Client: The target is an Imm59 family immunity protein from Lactobacillaceae: MDEKSAKKIITNENLDVNWFNAHELRPYEMVISKVDGRYAVFGTDERAGVWGLITKFDDEEKALDDLIKKARIKI

The starting nanobody, numbered sequentially, is: QVQLVESGGGLVQAGGSLRLSCAASGSVSSISSMGWYRQAPGKERELVAAIGMRSPTIYYADSVKGRFTISRDNAKNTVYLQMNSLKPEDTAVYYCAAVDYIRLENYWGQGTQVTVSS

Backbone model:
């Protein structure tokens, strides 16, 4: 999905997403970040630490698909 | 550069127990979480249990809750998976993984085979 579609879903479903480092890490959120020319998707734990596997994509739309999928299941 | 070495796998009868260990070495100060994943033939790798290295957070997959216990020994940079009441469905290669919060990288062990006979 593109950025416009992802932002609409995040807002309409009230998903806990940190969109491209819009703020410092918070507990229990999904993060998308651009790192070394790639898109990283990961979650945070109760102390806002990086939690679970980090998934990296070259394609932003694939990264946004993964971000939304994971944000919906809250893992 | 983090190296993960799993041990403790093997063949066990249903209802038995095994304890897996995963020792981390190298640049371990930046690890934020570690976990156990498993992959059976023809299936996708799945998360079994995870533990925060800088937080009290623990996770278990529903299929292992009440049977498996994850723990850590920070002095040894080691995590353990105590597997009790083992079932044939638990048969898989078990992989240790670690997450580096500075490099935003995952590290994997080579895997250890767990086989549960009926």
């Amino acid at each position: 999905m593109d950025e416009k579609s992802a932002k609409k879903i995040i807002t309409n479903e009230n998903l806990d997403v940190n969109w491209f480092n819009a703020h410092e890490l918070r507990p229990y959120e999904m993060v998308i970040s651009k790192v070394d020319g790639r898109y990283a998707v990961f979650g945070t734990d109760e102390r806002a630490g990086v939690w679970g596997l980090i998934t990296k994509f070259d394609d932003e739309e694939k990264a946004l698909d993964d971000l939304i999928k994971k944000a919906r299941i809250k893992i | 550069q983090v190296q993960l070495v799993e041990s403790g796998g093997g063949l066990v009868q249903a209802g038995g127990s095994l304890r897996l260990s995963c020792a981390a070495s190298g640049s371990v100060s930046s690890i934020s979480s570690m976990g156990w994943y498993r992959q059976a033939p023809g299936k996708e790798r799945e998360l079994v249990a995870a533990i925060g290295m800088r937080s009290p957070t623990i996770y278990y997959a529903d299929s292992v809750k009440g049977r498996f216990t994850i723990s850590r020994d920070n002095a040894k940079n080691t995590v353990y998976l105590q597997m009790n009441s083992l079932k044939p469905e638990d048969t898989a290669v078990y992989y240790c993984a670690a997450v580096d919060y500075i490099r935003l990288e995952n590290y994997w062990g080579q895997g250890t085979q767990v086989t549960v006979s009926s």

Consultant: All structures and effects here come from computation, not experiment.

Client: Binder Ser32 hydrogen-bonds to the backbone of target Val50, and binder Tyr101 rests against that valine. Tell me if p.Ser32Thr with p.Tyr101Pro compromises binding.

Consultant: Yes, predicted binding is compromised, and the mutant cannot be placed reliably. Proline may distort CDR3, but either change could be responsible.

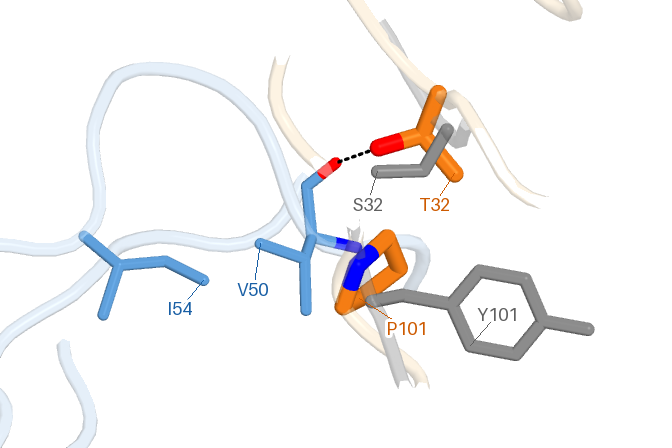
The p.Tyr101Pro and p.Ser32Thr sites near target Val50 and Ile54, with old side chains gray, new ones orange and target residues blue. In every panel, a dashed line is a polar contact in that particular model; the discussion ignores those that don't recur across predictions.

Client: In CDR2, Ser55 bonds to target Asp45 and contacts Arg47; in CDR3, Val99 touches target Gly52 and Ile54. Classify p.Ser55Glu with p.Val99Leu: enhancing, neutral or detrimental?

Consultant: Strongly detrimental, by prediction, with no dependable binding geometry. Glutamate might repel the target's Asp45, or leucine might crowd its strand.

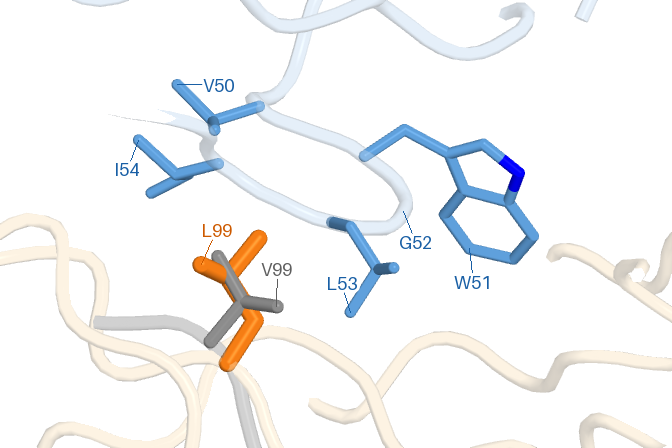
The p.Val99Leu site with target Val50 through Ile54.

Client: Ser33, in CDR1, lies against target Trp51. Does p.Ser33Asn leave affinity intact?

Consultant: Predicted affinity actually rises sharply, making this the current lead. Asn33 keeps the tryptophan contact and hydrogen-bonds to the backbone of target Val50 and Gly52, while binder Thr57 gains a bond to target Asp45. The amide probably reaches backbone groups that serine is too short to engage.

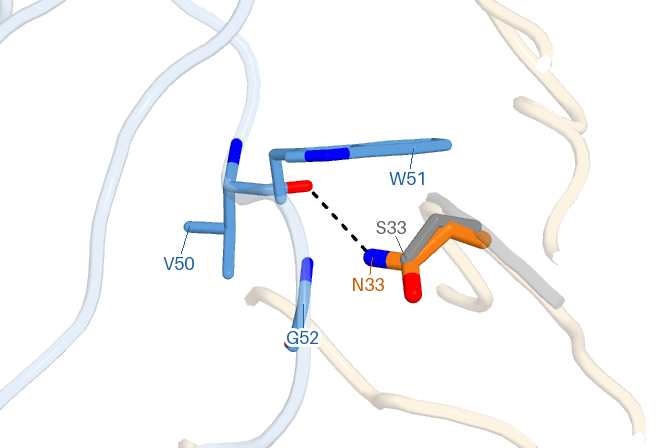
The p.Ser33Asn site with target Val50, Trp51 and Gly52.

Client: Besides Asn33 with those bonds, the binder has Arg54 grazing target Arg47 and Tyr101 on target Val50. After p.Asn33Val, p.Arg54Tyr and p.Tyr101Asp, does it bind more or less avidly?

Consultant: Much less avidly than the current lead, the prediction suggests, and its placement is uncertain. Valine's side chain cannot hydrogen-bond, though this mutant alone cannot assign blame.

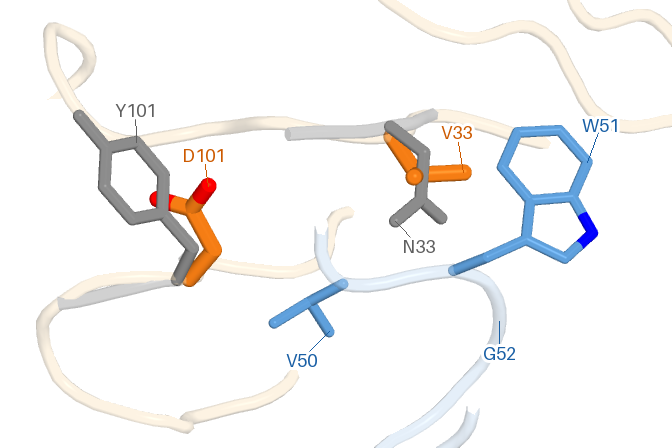
The p.Asn33Val and p.Tyr101Asp sites with target Val50, Trp51 and Gly52.

Client: Tell me if just p.Arg54Tyr and p.Tyr101Asp, at those same contacts, compromise binding.

Consultant: Yes, predicted binding falls, though less severely, which implicates Val33 in the previous mutant. Tyr54 bonds through its backbone to target Arg47, and Asp101 still touches target Val50, but binder Ser32 no longer nestles against that valine. The contacts don't clearly explain the decline.

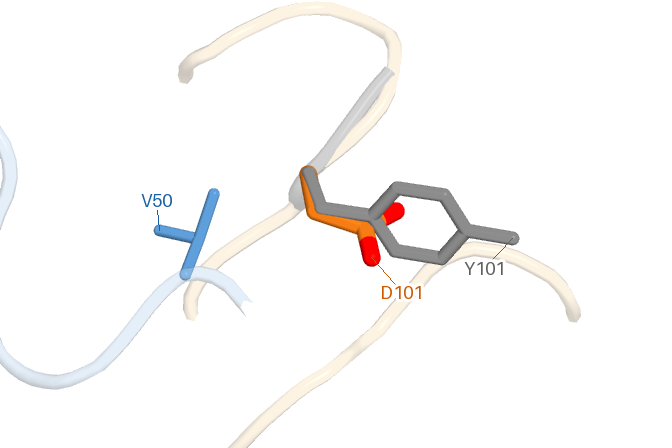
The p.Tyr101Asp site beside target Val50.

Client: Pro56, in CDR2, contacts target Glu46 and Arg47. Leu104, in CDR3, touches target Phe42 and Ile54 and bonds through its backbone to Lys56. How would you classify p.Pro56Thr with p.Leu104Gly?

Consultant: Enhancing, as modelled; both join the current lead. Thr56 bonds to target Glu46 through backbone and side chain, while Gly104 keeps the bond to target Lys56. Binder Thr57 trades its bond to target Asp45 for another to Glu46, and framework Leu47 reaches target Ile75. Threonine offers donors that proline lacks, which plausibly suits the glutamate, but neither change is tested alone.

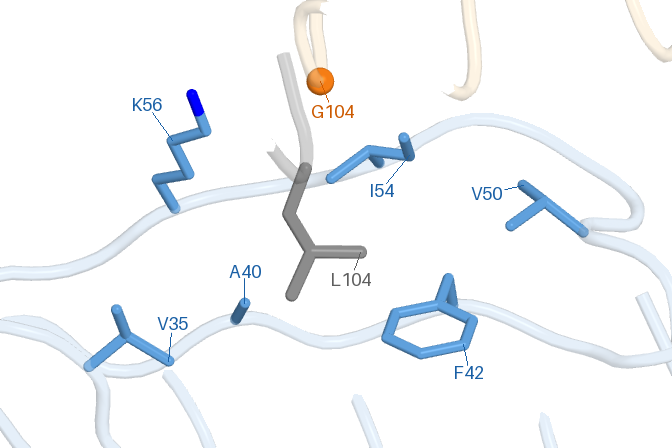
The p.Leu104Gly site with target Phe42, Ile54 and Lys56.

Client: Binder Tyr59 leans on target Ile75. Does p.Tyr59His leave affinity intact?

Consultant: No, predicted affinity drops. His59 only brushes target Trp51, binder Leu47 loses target Ile75, and binder Thr57 loses a bond to target Glu46. The smaller, more polar ring probably covers the isoleucine poorly.

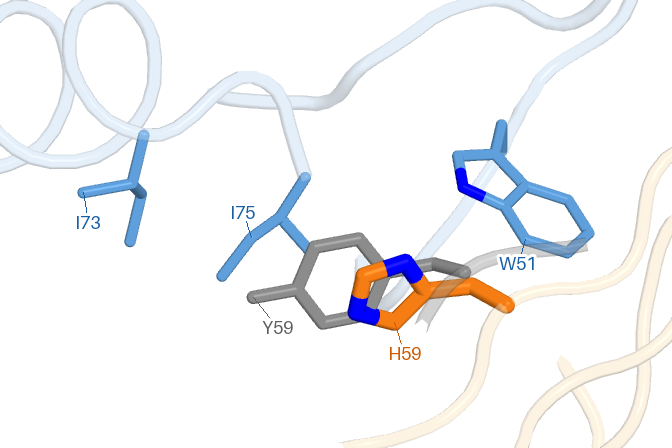
The p.Tyr59His site with target Trp51, Ile73 and Ile75.

Client: Binder Ser32 bonds to target Val50, and binder Ile58 skims target Trp51. Asn106, in CDR3, contacts target Leu53 and Ile54, bonding to the latter's backbone. After p.Ser32Ile, p.Ile58Met and p.Asn106Trp, is binding more or less avid?

Consultant: Far less avid, it seems from the prediction, with no trustworthy arrangement. Replacing polar side chains at 32 and 106 may forfeit their bonds to the target backbone.

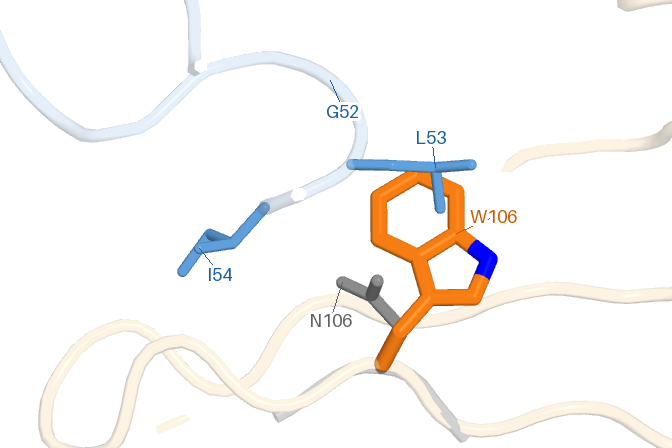
The p.Asn106Trp variant overlaid on the earlier pose, with target Gly52, Leu53 and Ile54.

Client: Binder Ile51 hardly meets target Trp51, while binder Val99 sits on target Leu53 and Ile54. Tell me if p.Ile51Val with p.Val99Pro compromises binding.

Consultant: Yes, severely, in the model. Val51 stays marginal, Pro99 adds target Val50, and new contacts appear elsewhere. However, binder Leu47 loses target Ile75, and binder Thr57 loses its contact with target Asp45 and a bond to Glu46. Proline may reshape CDR3 and shift the binder at CDR2's expense.

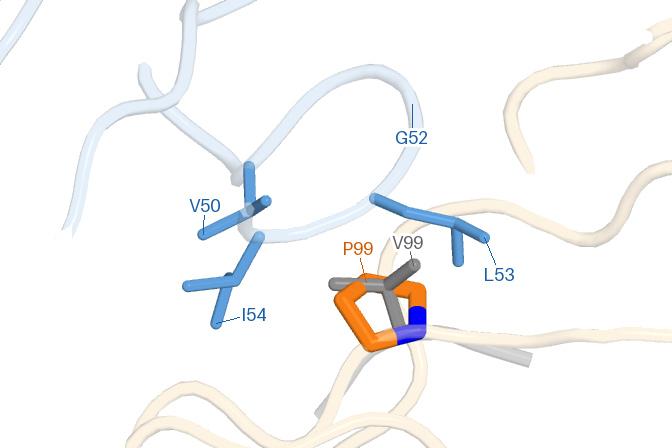
The p.Val99Pro site, with the old binder overlaid on the new pose, near target Val50, Leu53 and Ile54.

Client: Binder Gly52 grazes target Trp51; binder Thr57 touches target Asp45 and Trp51 and bonds to Glu46; binder Tyr101 contacts target Val50. Are p.Gly52Ser, p.Thr57Met and p.Tyr101Asp together enhancing, neutral or detrimental?

Consultant: Enhancing, by prediction, and all three enter the current lead. Ser52 settles against target Trp51. Met57 gives up the bonds to target Glu46 but spans Tyr28, Asp45 and Trp51, while binder Ser55 picks up Glu46. Asp101 keeps target Val50. Fuller packing around the aromatic rings may explain the gain, though no change is isolated.

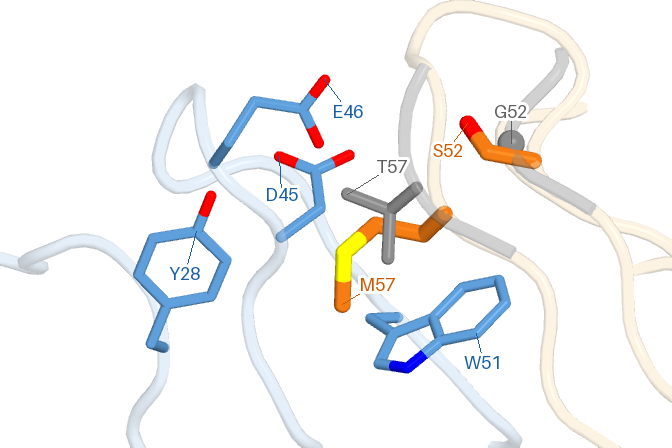
The p.Thr57Met and p.Gly52Ser sites with target Tyr28, Asp45, Glu46 and Trp51.

Client: Binder Asn106 touches target Leu53 and bonds to the Ile54 backbone. Does p.Asn106Thr leave affinity intact?

Consultant: No, computed affinity declines. Thr106 loses the bond and only skims both residues, probably because its hydroxyl cannot reach as far as the amide.

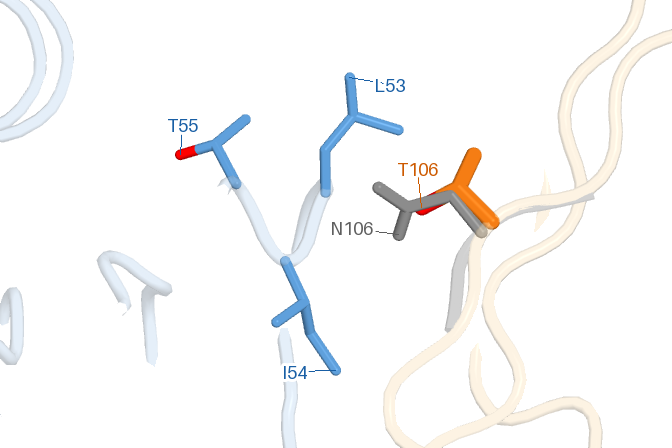
The p.Asn106Thr site with target Leu53, Ile54 and Thr55.

Client: Binder Ser32 now just brushes target Val50, and Asn106 holds the target's Ile54 backbone. After p.Ser32Arg and p.Asn106Gln, is binding more or less avid?

Consultant: Much less avid, as predicted, and no convincing complex emerges. Glutamine's extra carbon may misplace the amide, although arginine's bulk could also be responsible.

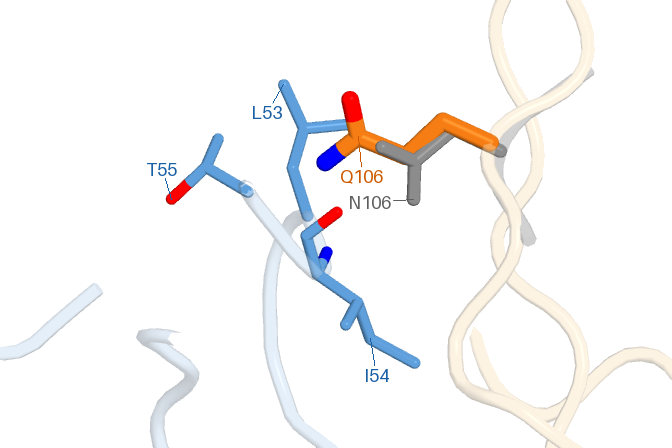
The p.Asn106Gln variant overlaid on the earlier pose, with target Leu53, Ile54 and Thr55.

Client: Glu105, in CDR3, forms a salt bridge with target Lys56. Tell me if p.Glu105Lys compromises binding.

Consultant: No, predicted binding is about the same, and the current lead keeps glutamate. Lys105 loses the bridge and only grazes target Ile54. The charge pair apparently adds little, perhaps because water competes for it.

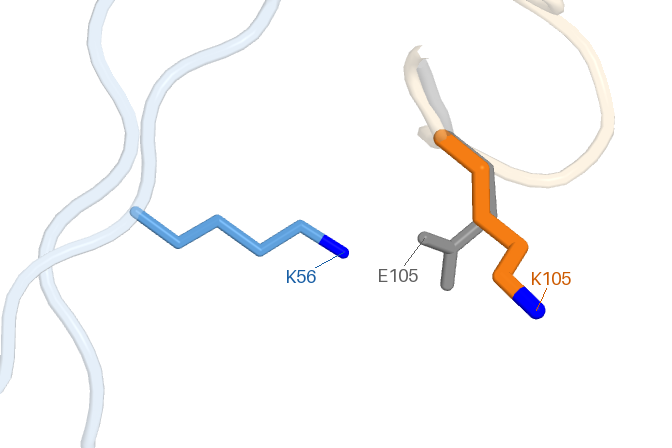
The p.Glu105Lys site with target Lys56.

Client: Binder Ser52 rests on target Trp51, and binder Asn106 bonds to target Ile54. How do you classify p.Ser52Thr with p.Asn106Tyr?

Consultant: Detrimental, in the prediction. Thr52 keeps target Trp51, and Tyr106 lies against target Leu53 and Ile54 without the backbone bond. Binder Ser55 also loses its bond to target Asp45. Added packing seemingly cannot replace those hydrogen bonds.

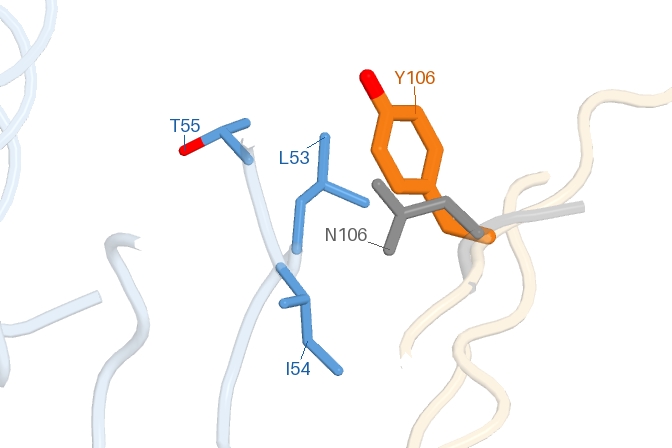
The p.Asn106Tyr site with target Leu53, Ile54 and Thr55.

Client: Binder Asn33 bonds to the backbone of target Val50 and Gly52 and touches Trp51. Does p.Asn33Tyr leave affinity intact?

Consultant: No, modelled affinity drops. Tyr33 contacts target Trp51 and Gly52 but makes no backbone bonds, and binder Ala50 loses the tryptophan. As with serine and valine, the missing amide is the likely cause.

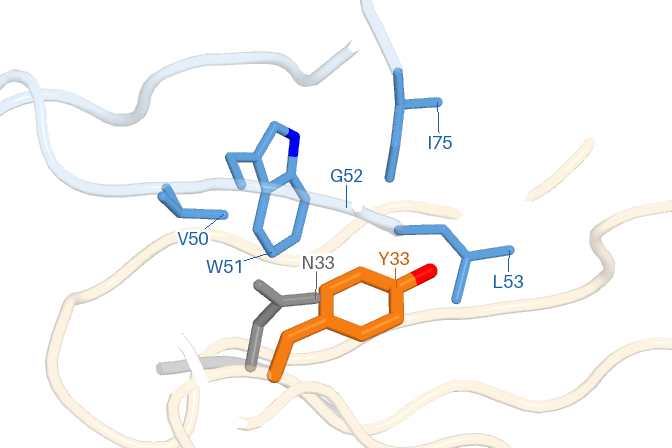
The p.Asn33Tyr site with target Val50 through Leu53 and Ile75.

Client: Binder Ser32 skims target Val50, binder Ala50 touches target Trp51, and binder Asn106 bonds to target Ile54. After p.Ser32Gly, p.Ala50Val and p.Asn106Gly, is binding more or less avid?

Consultant: Far less avid, the model suggests, with the docking unresolved. The glycines may loosen their loops and remove the amide anchor at 106, while valine may crowd the target's tryptophan.

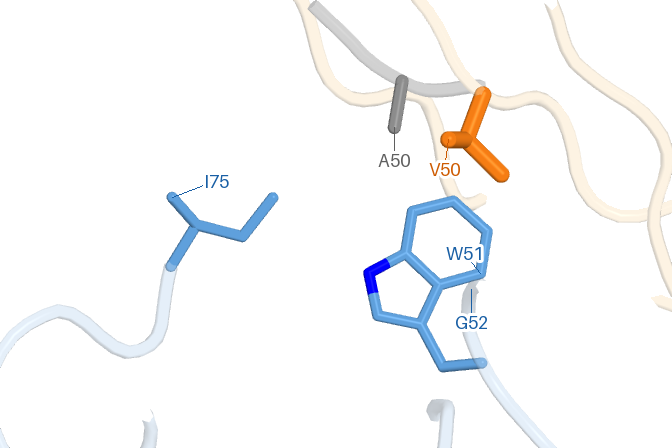
The p.Ala50Val site with target Trp51, Gly52 and Ile75.

Client: Tell me if p.Asn106Arg alone, at that contact with target Leu53 and Ile54, compromises binding.

Consultant: Yes, predicted binding suffers greatly, and no reliable placement is found. A long, charged side chain probably cannot reproduce asparagine's close fit to the target backbone.

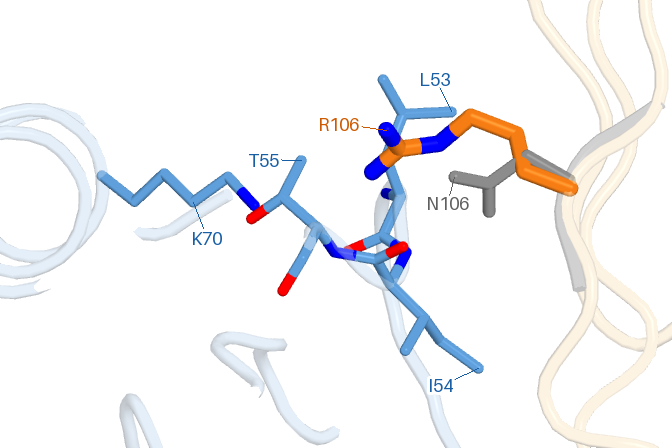
The p.Asn106Arg variant overlaid on the earlier pose, with target Leu53, Ile54, Thr55 and Lys70.

Client: Which design is best overall?

Consultant: The one carrying p.Ser33Asn, p.Gly52Ser, p.Pro56Thr, p.Thr57Met, p.Tyr101Asp and p.Leu104Gly. It is predicted to bind far better than the start, with a confidently modelled interface: QVQLVESGGGLVQAGGSLRLSCAASGSVSSISNMGWYRQAPGKERELVAAISMRSTMIYYADSVKGRFTISRDNAKNTVYLQMNSLKPEDTAVYYCAAVDDIRGENYWGQGTQVTVSS

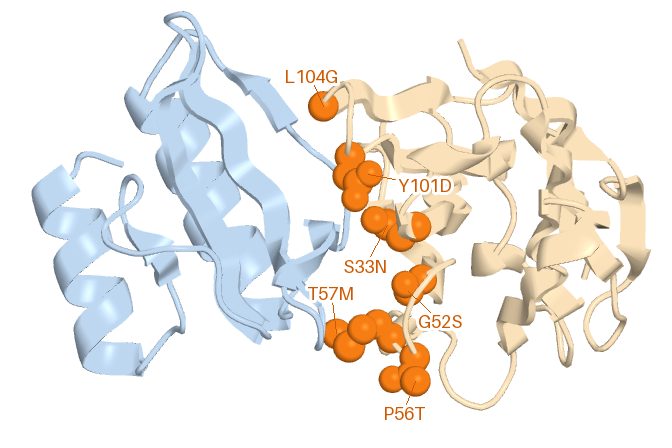
The whole final complex, with the target pale blue, the binder pale orange and side chains that differ from the start as orange spheres.

Client: What does this target want from a binder?

Consultant: The predictions favor asparagines at binder positions 33 and 106, hydrogen-bonding to the target backbone from Val50 to Ile54. Around them they favor nonpolar cover: binder Tyr37, Val99 and Trp108 on target Leu53, and binder Leu47 and Tyr59 on target Ile75. In CDR2, they favor small hydroxyl residues at 55 and 56 facing target Asp45 and Glu46, with binder Ala50, Ser52 and Met57 around target Trp51, although that support comes from combined changes.

The salt bridge at binder 105 and a side chain at 104 look dispensable. The predictions argue against replacing either asparagine or putting histidine at 59. Less certainly, they disfavor proline at 99 or 101, glutamate at 55 and bulk at 32.